# Designing a minibinder against a YbjP/YqhG family protein

The target is a YbjP/YqhG family protein from *Aurantimonas* sp. CSK15Z-1.

Target sequence: MTGRIDSPHGSTRIMRQIFAALFLAAWMPALAWADDPVEAVRAFYKPPFEAELDASRYTDPALAVIQTAHDGNTEGEGSCLDFSIAIDGQDYDDEEITRTLRLAEEPAGSGEARVTASFSNFDTQQEVVWTLRQVSGDWKVADVEGNGWRLSELCQ

Starting binder: DEEKREVLRLFLEFLKQLLKLMEEGGPGGAIKAAEFYQEFFLDLYKRVKKTGDPELLELFKEIRRGFEAAFRYYAKNLEAFRKAIEEFEEEVNQ

A model of the two together, with the target as the first chain:
Amino acid sequence: MTGRIDSPHGSTRIMRQIFAALFLAAWMPALAWADDPVEAVRAFYKPPFEAELDASRYTDPALAVIQTAHDGNTEGEGSCLDFSIAIDGQDYDDEEITRTLRLAEEPAGSGEARVTASFSNFDTQQEVVWTLRQVSGDWKVADVEGNGWRLSELCQ
Amino acid sequence: DEEKREVLRLFLEFLKQLLKLMEEGGPGGAIKAAEFYQEFFLDLYKRVKKTGDPELLELFKEIRRGFEAAFRYYAKNLEAFRKAIEEFEEEVNQ
């Protein structure tokens, strides 16, 4: 298995609230799973942050919201999620995010974990809290909380 | 000051071009508007950081925050967007 694909993308890649052409750019990395909740979250912070589009990384209640967003795109109405949940934003400096990213795990009981992602974007400190649940041996995202929002509460 | 005025002028030109791209409509226009949005803020940020001027950095953050707050409305109401740009241009040019 070749371990490295050169990243062709710079910090100016499209990350968008306008989903009109997203299905052309949505090559999902097929690297399937992580044994570690921190590494499951780290996958979401690989620019251009496309792991969040991969429904197989989620479990309910997050999965239902992700599926609703996908359905909106398929029907041509656009996604009800108009920002990147990983970066809590619509635009980014990927070099700054990558350089400043810190992931901190807090165990949350059997089969659950909380991982806090802290980073700077455009000189603004951000914090995103990931709630994960182990499903059939895989750590899957059950919810995400950013500044003033929680994923399971969006797309109502 | 002249450096702040230049930042505001760059933002004004961005808004004019963004409106033009949004008025063209269709998938090509939306894609170009999204690319322009991301590239503008990243390029302006790097330019402002290079100056080392904390007042310019704060101006950048205010511009970005204000734009994000207003854009959802203006994306759905291009006539209001046009009028807001005209008012901003008058302020920048005085």

All structures and binding outcomes here are computed, not measured experimentally.

## Glu35 to Lys, Tyr37 to Leu

The binder's Glu35 makes no lasting contact, while Tyr37 hydrogen-bonds to the target's Gln90 and rests against Asp91. How do these changes compare with the reference, the best design so far?

They are predicted to be very damaging. Lys35 stays clear of the target, and Leu37 still touches Asp91 but cannot hydrogen-bond to Gln90, possibly leaving this polar loop poorly matched.

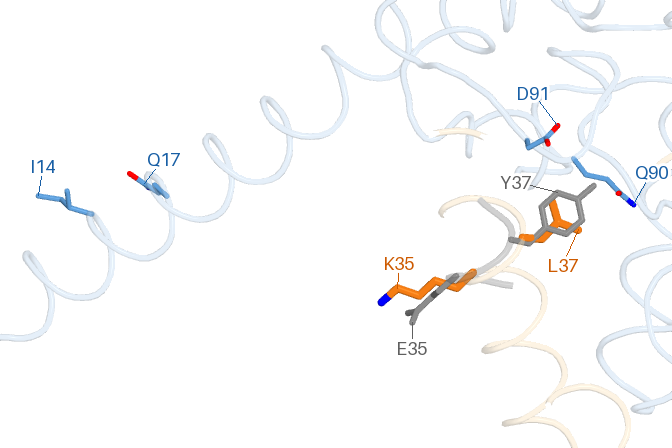
Leu37 and Lys35 with the target's Gln90 and Asp91; old side chains are gray, new ones orange and target residues blue. Each close-up shows one of several predicted models, with close polar atoms joined by dashes; a bond that most other predictions lack is treated as absent in the text.

## Leu42 to Ala, Glu68 to Arg

Leu42 lies against the target's Asp93, and Glu68 sits near the like-charged Asp91. What follows from shrinking one and reversing the other's charge?

The design ranks far worse, with no reliable binding pose. Lost packing or arginine's bulk may outweigh any relief of repulsion.

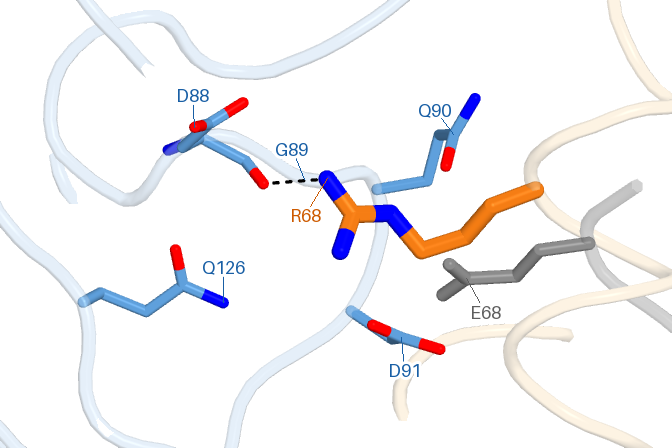
Glu68 to Arg, with target residues Asp88 to Asp91.

## Gly28 to Glu, Tyr74 to His

Neither residue steadily touches the target. Can changing them matter?

The modelled interface improves, and this becomes the reference. Neither new residue makes steady contact, so the contacts offer no explanation.

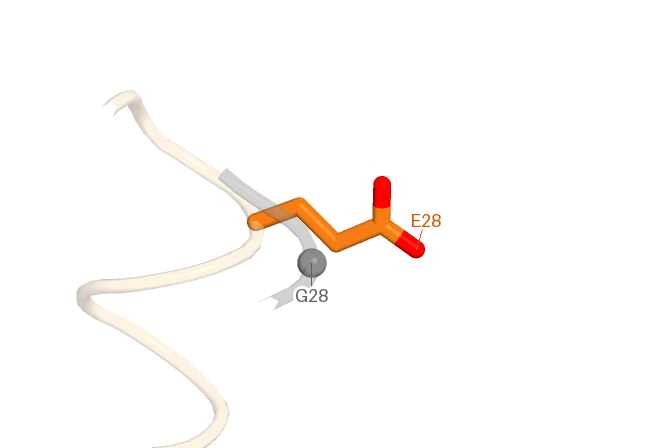
Gly28 to Glu, with no target residue close enough to draw.

## Arg64 to Glu, Glu68 to Arg, Phe71 to Pro

Arg64 touches the target's Phe122 and forms a salt bridge with Asp91, which Glu68 also neighbors. Phe71 grazes Gln90. What happens when all three change?

A large predicted loss follows, and the pose becomes uncertain. Glu64 could repel Asp91, and proline may disrupt helix 3.

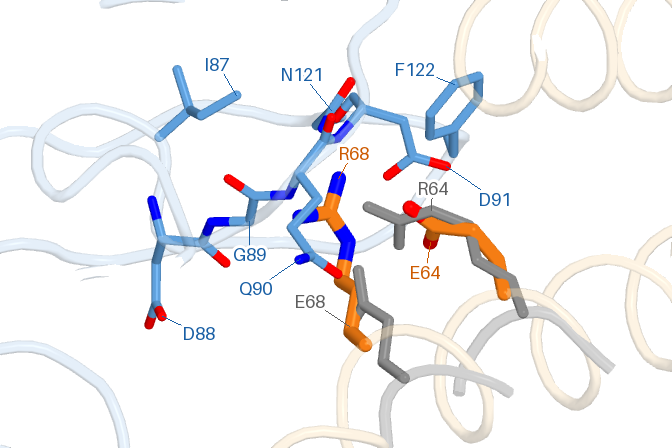
Glu64 and Arg68 laid onto the earlier pose, with the target's Asp91 and Phe122.

## Pro27 to Glu, Tyr37 to Lys

Pro27 has no stable contact, while Tyr37 meets the target's Gln90 and Asp91. How does this pair fare?

It is predicted to boost binding and becomes the reference. Lys37 forms a salt bridge with Asp91 as Arg64 loses its own, and Glu68 now rests on Gln90. Lysine plausibly suits this acidic loop, though Glu27 may contribute without touching it.

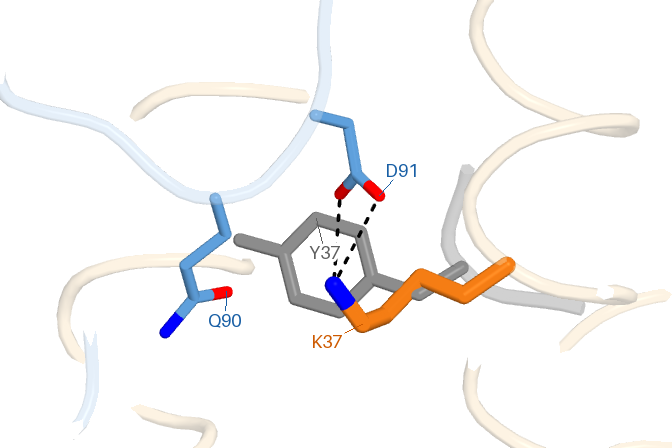
Tyr37 to Lys, beside the target's Gln90 and Asp91.

## Lys37 to Met, Arg72 to Lys

Lys37 and Arg72 form salt bridges with the target's Asp91 and Asp82, respectively. What do similarly shaped replacements do?

The modelled interface deteriorates sharply. Both bridges vanish, and the new side chains only brush those aspartates. Methionine probably copies lysine's length without its useful charge.

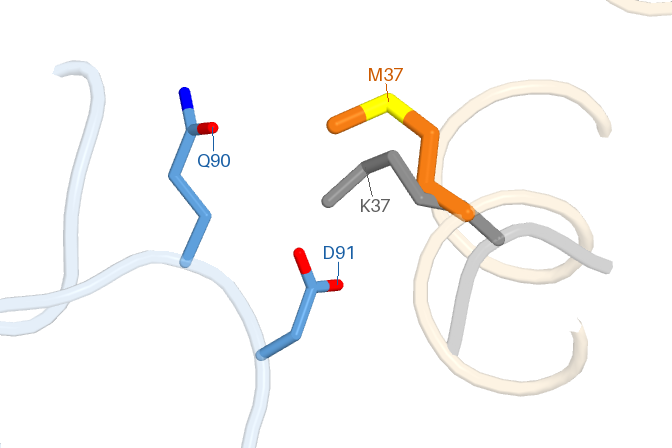
Lys37 to Met, beside the target's Gln90 and Asp91.

## Phe41 to Leu, Tyr45 to Asp, Phe60 to Lys

All three rings touch the target's Phe122. Phe41 also meets Asp91, while Tyr45 lies against Asp93 and hydrogen-bonds to Glu96 and the Asp123 backbone. What does replacing them do?

It is predicted to diminish binding greatly, leaving no dependable pose. Phe122 likely loses its hydrophobic surroundings, and Asp45 would face acidic neighbors.

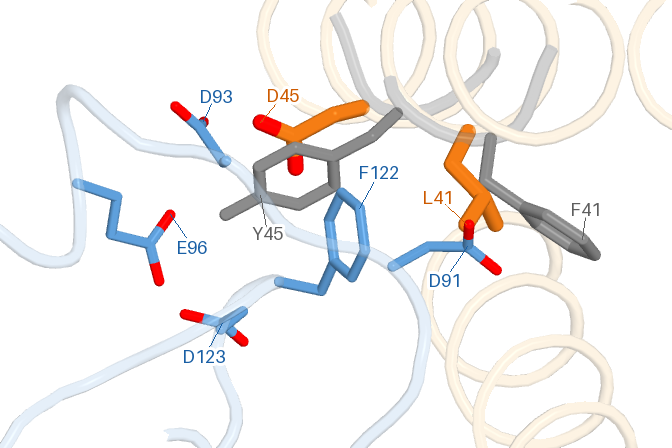
Asp45 and Leu41 laid onto the earlier pose, with the target's Asp93, Glu96 and Phe122.

## Gln38 to Tyr, Leu42 to Met

Gln38 hydrogen-bonds to the target's Tyr92 backbone and, through its own backbone, to Asp91. Leu42 touches Asp93. How do tyrosine and methionine compare?

They rank far worse. Both still pack against the target, but position 38 loses its hydrogen bonds, Lys37 its salt bridge, and Tyr45 its packing on Asp93 and Glu96. Helix 2 may sit less well.

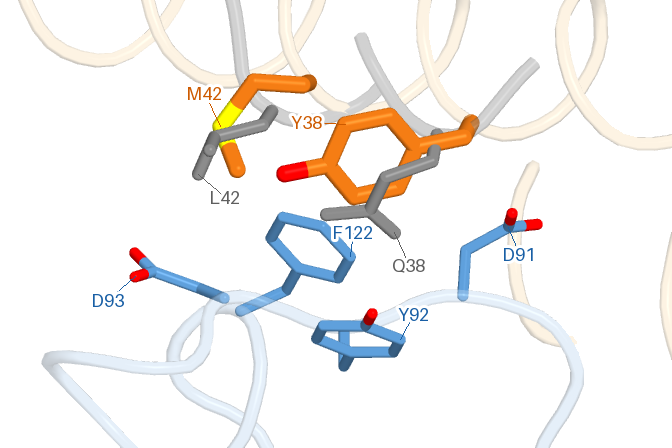
Tyr38 and Met42, with target residues Asp91 to Asp93.

## Leu15 to Gln, Ala30 to Ile, Arg65 to Ala

None of these holds a steady target contact. What is their combined effect?

The result is a predicted gain and a new reference. The replacements stay off the target, but Glu68 now reaches its Gly89 and Arg72 its Phe83, perhaps through a subtle shift of helix 3.

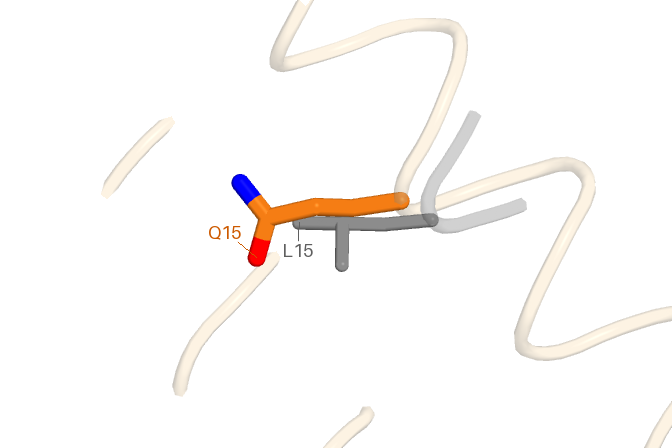
Leu15 to Gln, with no target residue within drawing range.

## Leu57 to Gly, Glu68 to Ser

Leu57 touches the target's Asp123. Glu68, though near Asp91, rests on Gly89 and Gln90 and hydrogen-bonds to the latter's backbone. How do smaller residues fare?

They are predicted to be severely damaging. Both positions lose contact, and Lys61 loses its bridge to Asp123. Glu68's contacts may be worth the repulsion, although glycine could also loosen the helix.

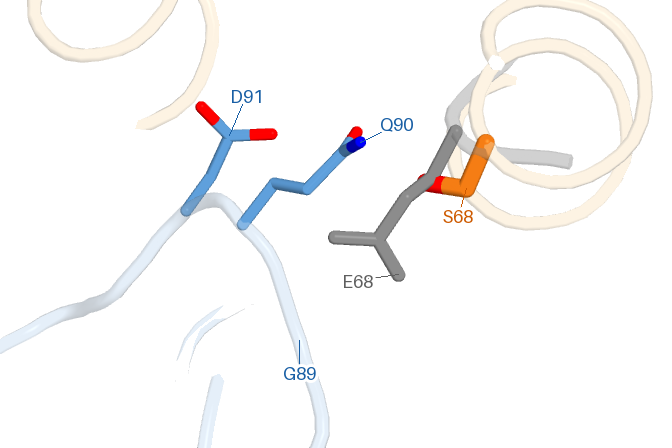
Glu68 to Ser, with target residues Gly89 to Asp91.

## Gln38 to Trp, Tyr45 to Trp, Arg72 to Phe

Gln38 meets the target's Asp91 and Tyr92, Tyr45 spans Asp93, Glu96, Phe122 and Asp123, and Arg72 touches Asp82 and Phe83. What do these aromatic replacements bring?

The design ranks worse. Trp38 preserves the contacts, but Phe72 cannot form a salt bridge, and Trp45 hydrogen-bonds to Asp93 while losing Glu96. Tyrosine's hydroxyl may fit better there.

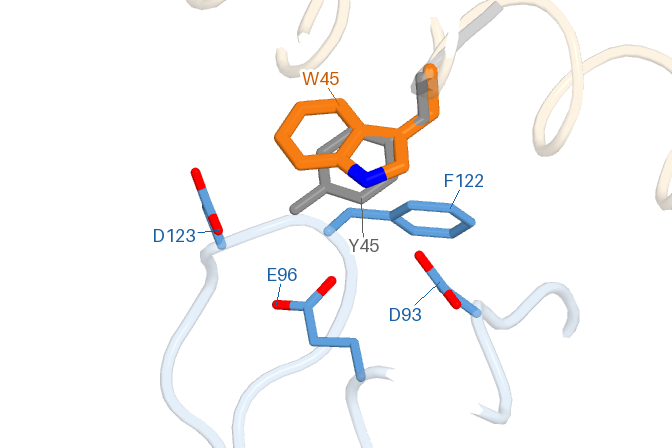
Tyr45 to Trp, with the target's Asp93, Glu96, Phe122 and Asp123.

## Gln38 to Asn, Leu78 to Pro

Gln38 hydrogen-bonds to the target's Tyr92 backbone, while Leu78, in helix 4, has no lasting contact. What do a shorter amide and a proline do?

They are predicted to be tolerated, with about the same ranking, so the reference stays. Asn38 retains that hydrogen bond, which may matter more than side-chain size.

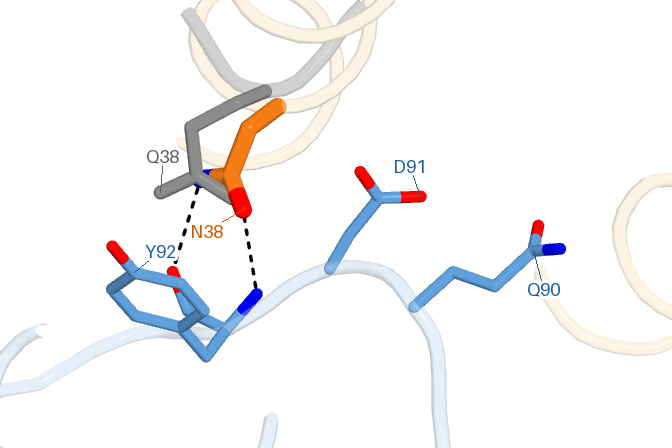
Gln38 to Asn, with target residues Gln90 to Tyr92.

## Lys37 to Ala, Tyr45 to His, Lys61 to Arg

The lysines form salt bridges with the target's Asp91 and Asp123, and Tyr45 hydrogen-bonds to Glu96. Where does this combination rank?

It ranks far worse. Ala37 only grazes Asp91, and Arg61 touches Asp123 without a bridge. His45 keeps Phe122 and Asp123 but loses Asp93 and Glu96, probably for lack of reach.

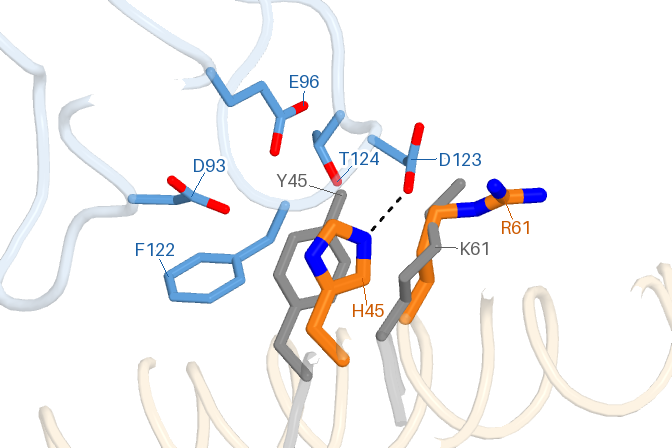
His45 and Arg61, with the target's Glu96, Phe122 and Asp123.

## Lys61 to Val, Arg72 to Tyr

These residues form salt bridges with the target's Asp123 and Asp82. What happens with neutral side chains?

Predicted binding is essentially unchanged, and the reference stays. Val61 only skims the target, while Tyr72 rests on Asp82 and Gln90. Both bridges appear dispensable here, perhaps offset by Glu68's new hydrogen bonds to Gln90 and Asp91.

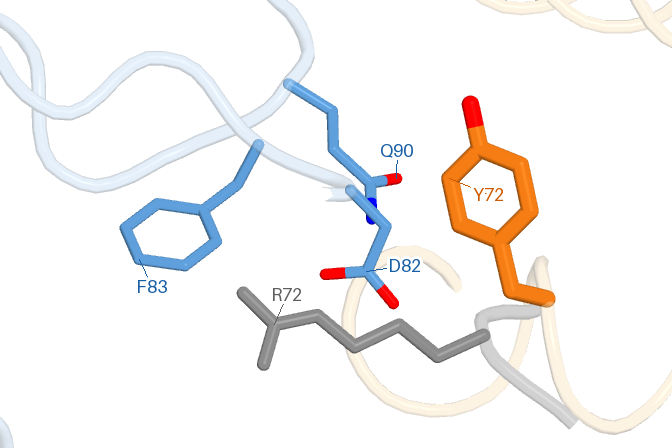
Arg72 to Tyr, with the target's Asp82, Phe83 and Gln90.

## Tyr45 to Gln, Phe60 to Tyr, Phe71 to Tyr

Tyr45 and Phe60 lie against the target's Phe122, and Phe71 brushes Gln90. How do more polar residues fare?

The predicted loss is large, with no trustworthy pose. Removing the ring at 45 or burying a hydroxyl at 60 could be responsible.

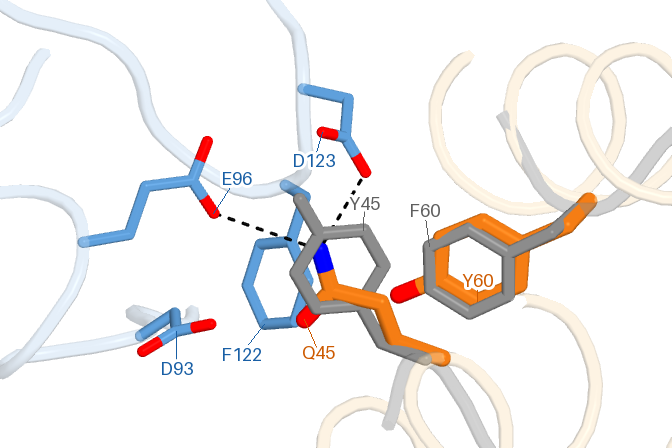
Gln45 and Tyr60, with the target's Glu96 and Phe122.

## The resulting design

The best design comes from the ninth round and ranks far better than the start, with a confidently predicted interface. It carries Gln15, Glu27, Glu28, Ile30, Lys37, Ala65 and His74, of which only Lys37 steadily touches the target.

Final binder: DEEKREVLRLFLEFQKQLLKLMEEGGEEGIIKAAEFKQEFFLDLYKRVKKTGDPELLELFKEIRAGFEAAFRYHAKNLEAFRKAIEEFEEEVNQ

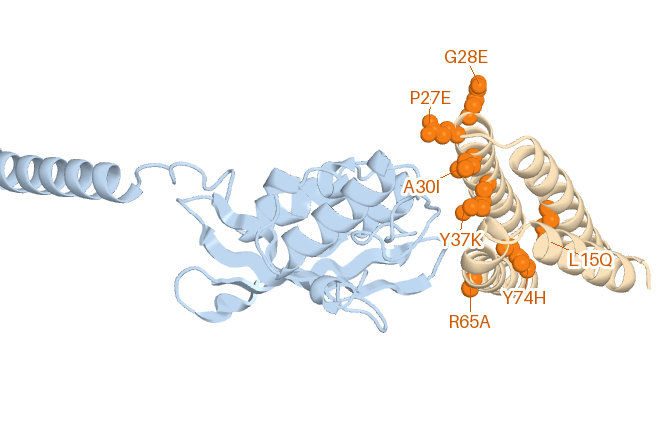
The final complex, with the target pale blue, the binder pale orange and changed side chains as orange spheres.

## What this target wants

Binder helices 2 and 3 carry the interface against the target's acidic loops. Every round combines changes, so single-position preferences are inferences.

The predictions favor lysine at 37 for the target's Asp91, a side chain at 38 that hydrogen-bonds to Tyr92's backbone, and tyrosine at 45 reaching Glu96. They also favor keeping the binder's hydrophobic Phe41, Leu42, Leu57 and Phe60, along with Arg64 and Glu68. Positive charge at 61 and 72 appears optional.

They disfavor nonpolar residues at 37, replacing Tyr45, added polarity at 60, and arginine or serine at 68, however unpromising glutamate looks beside the target's Asp91.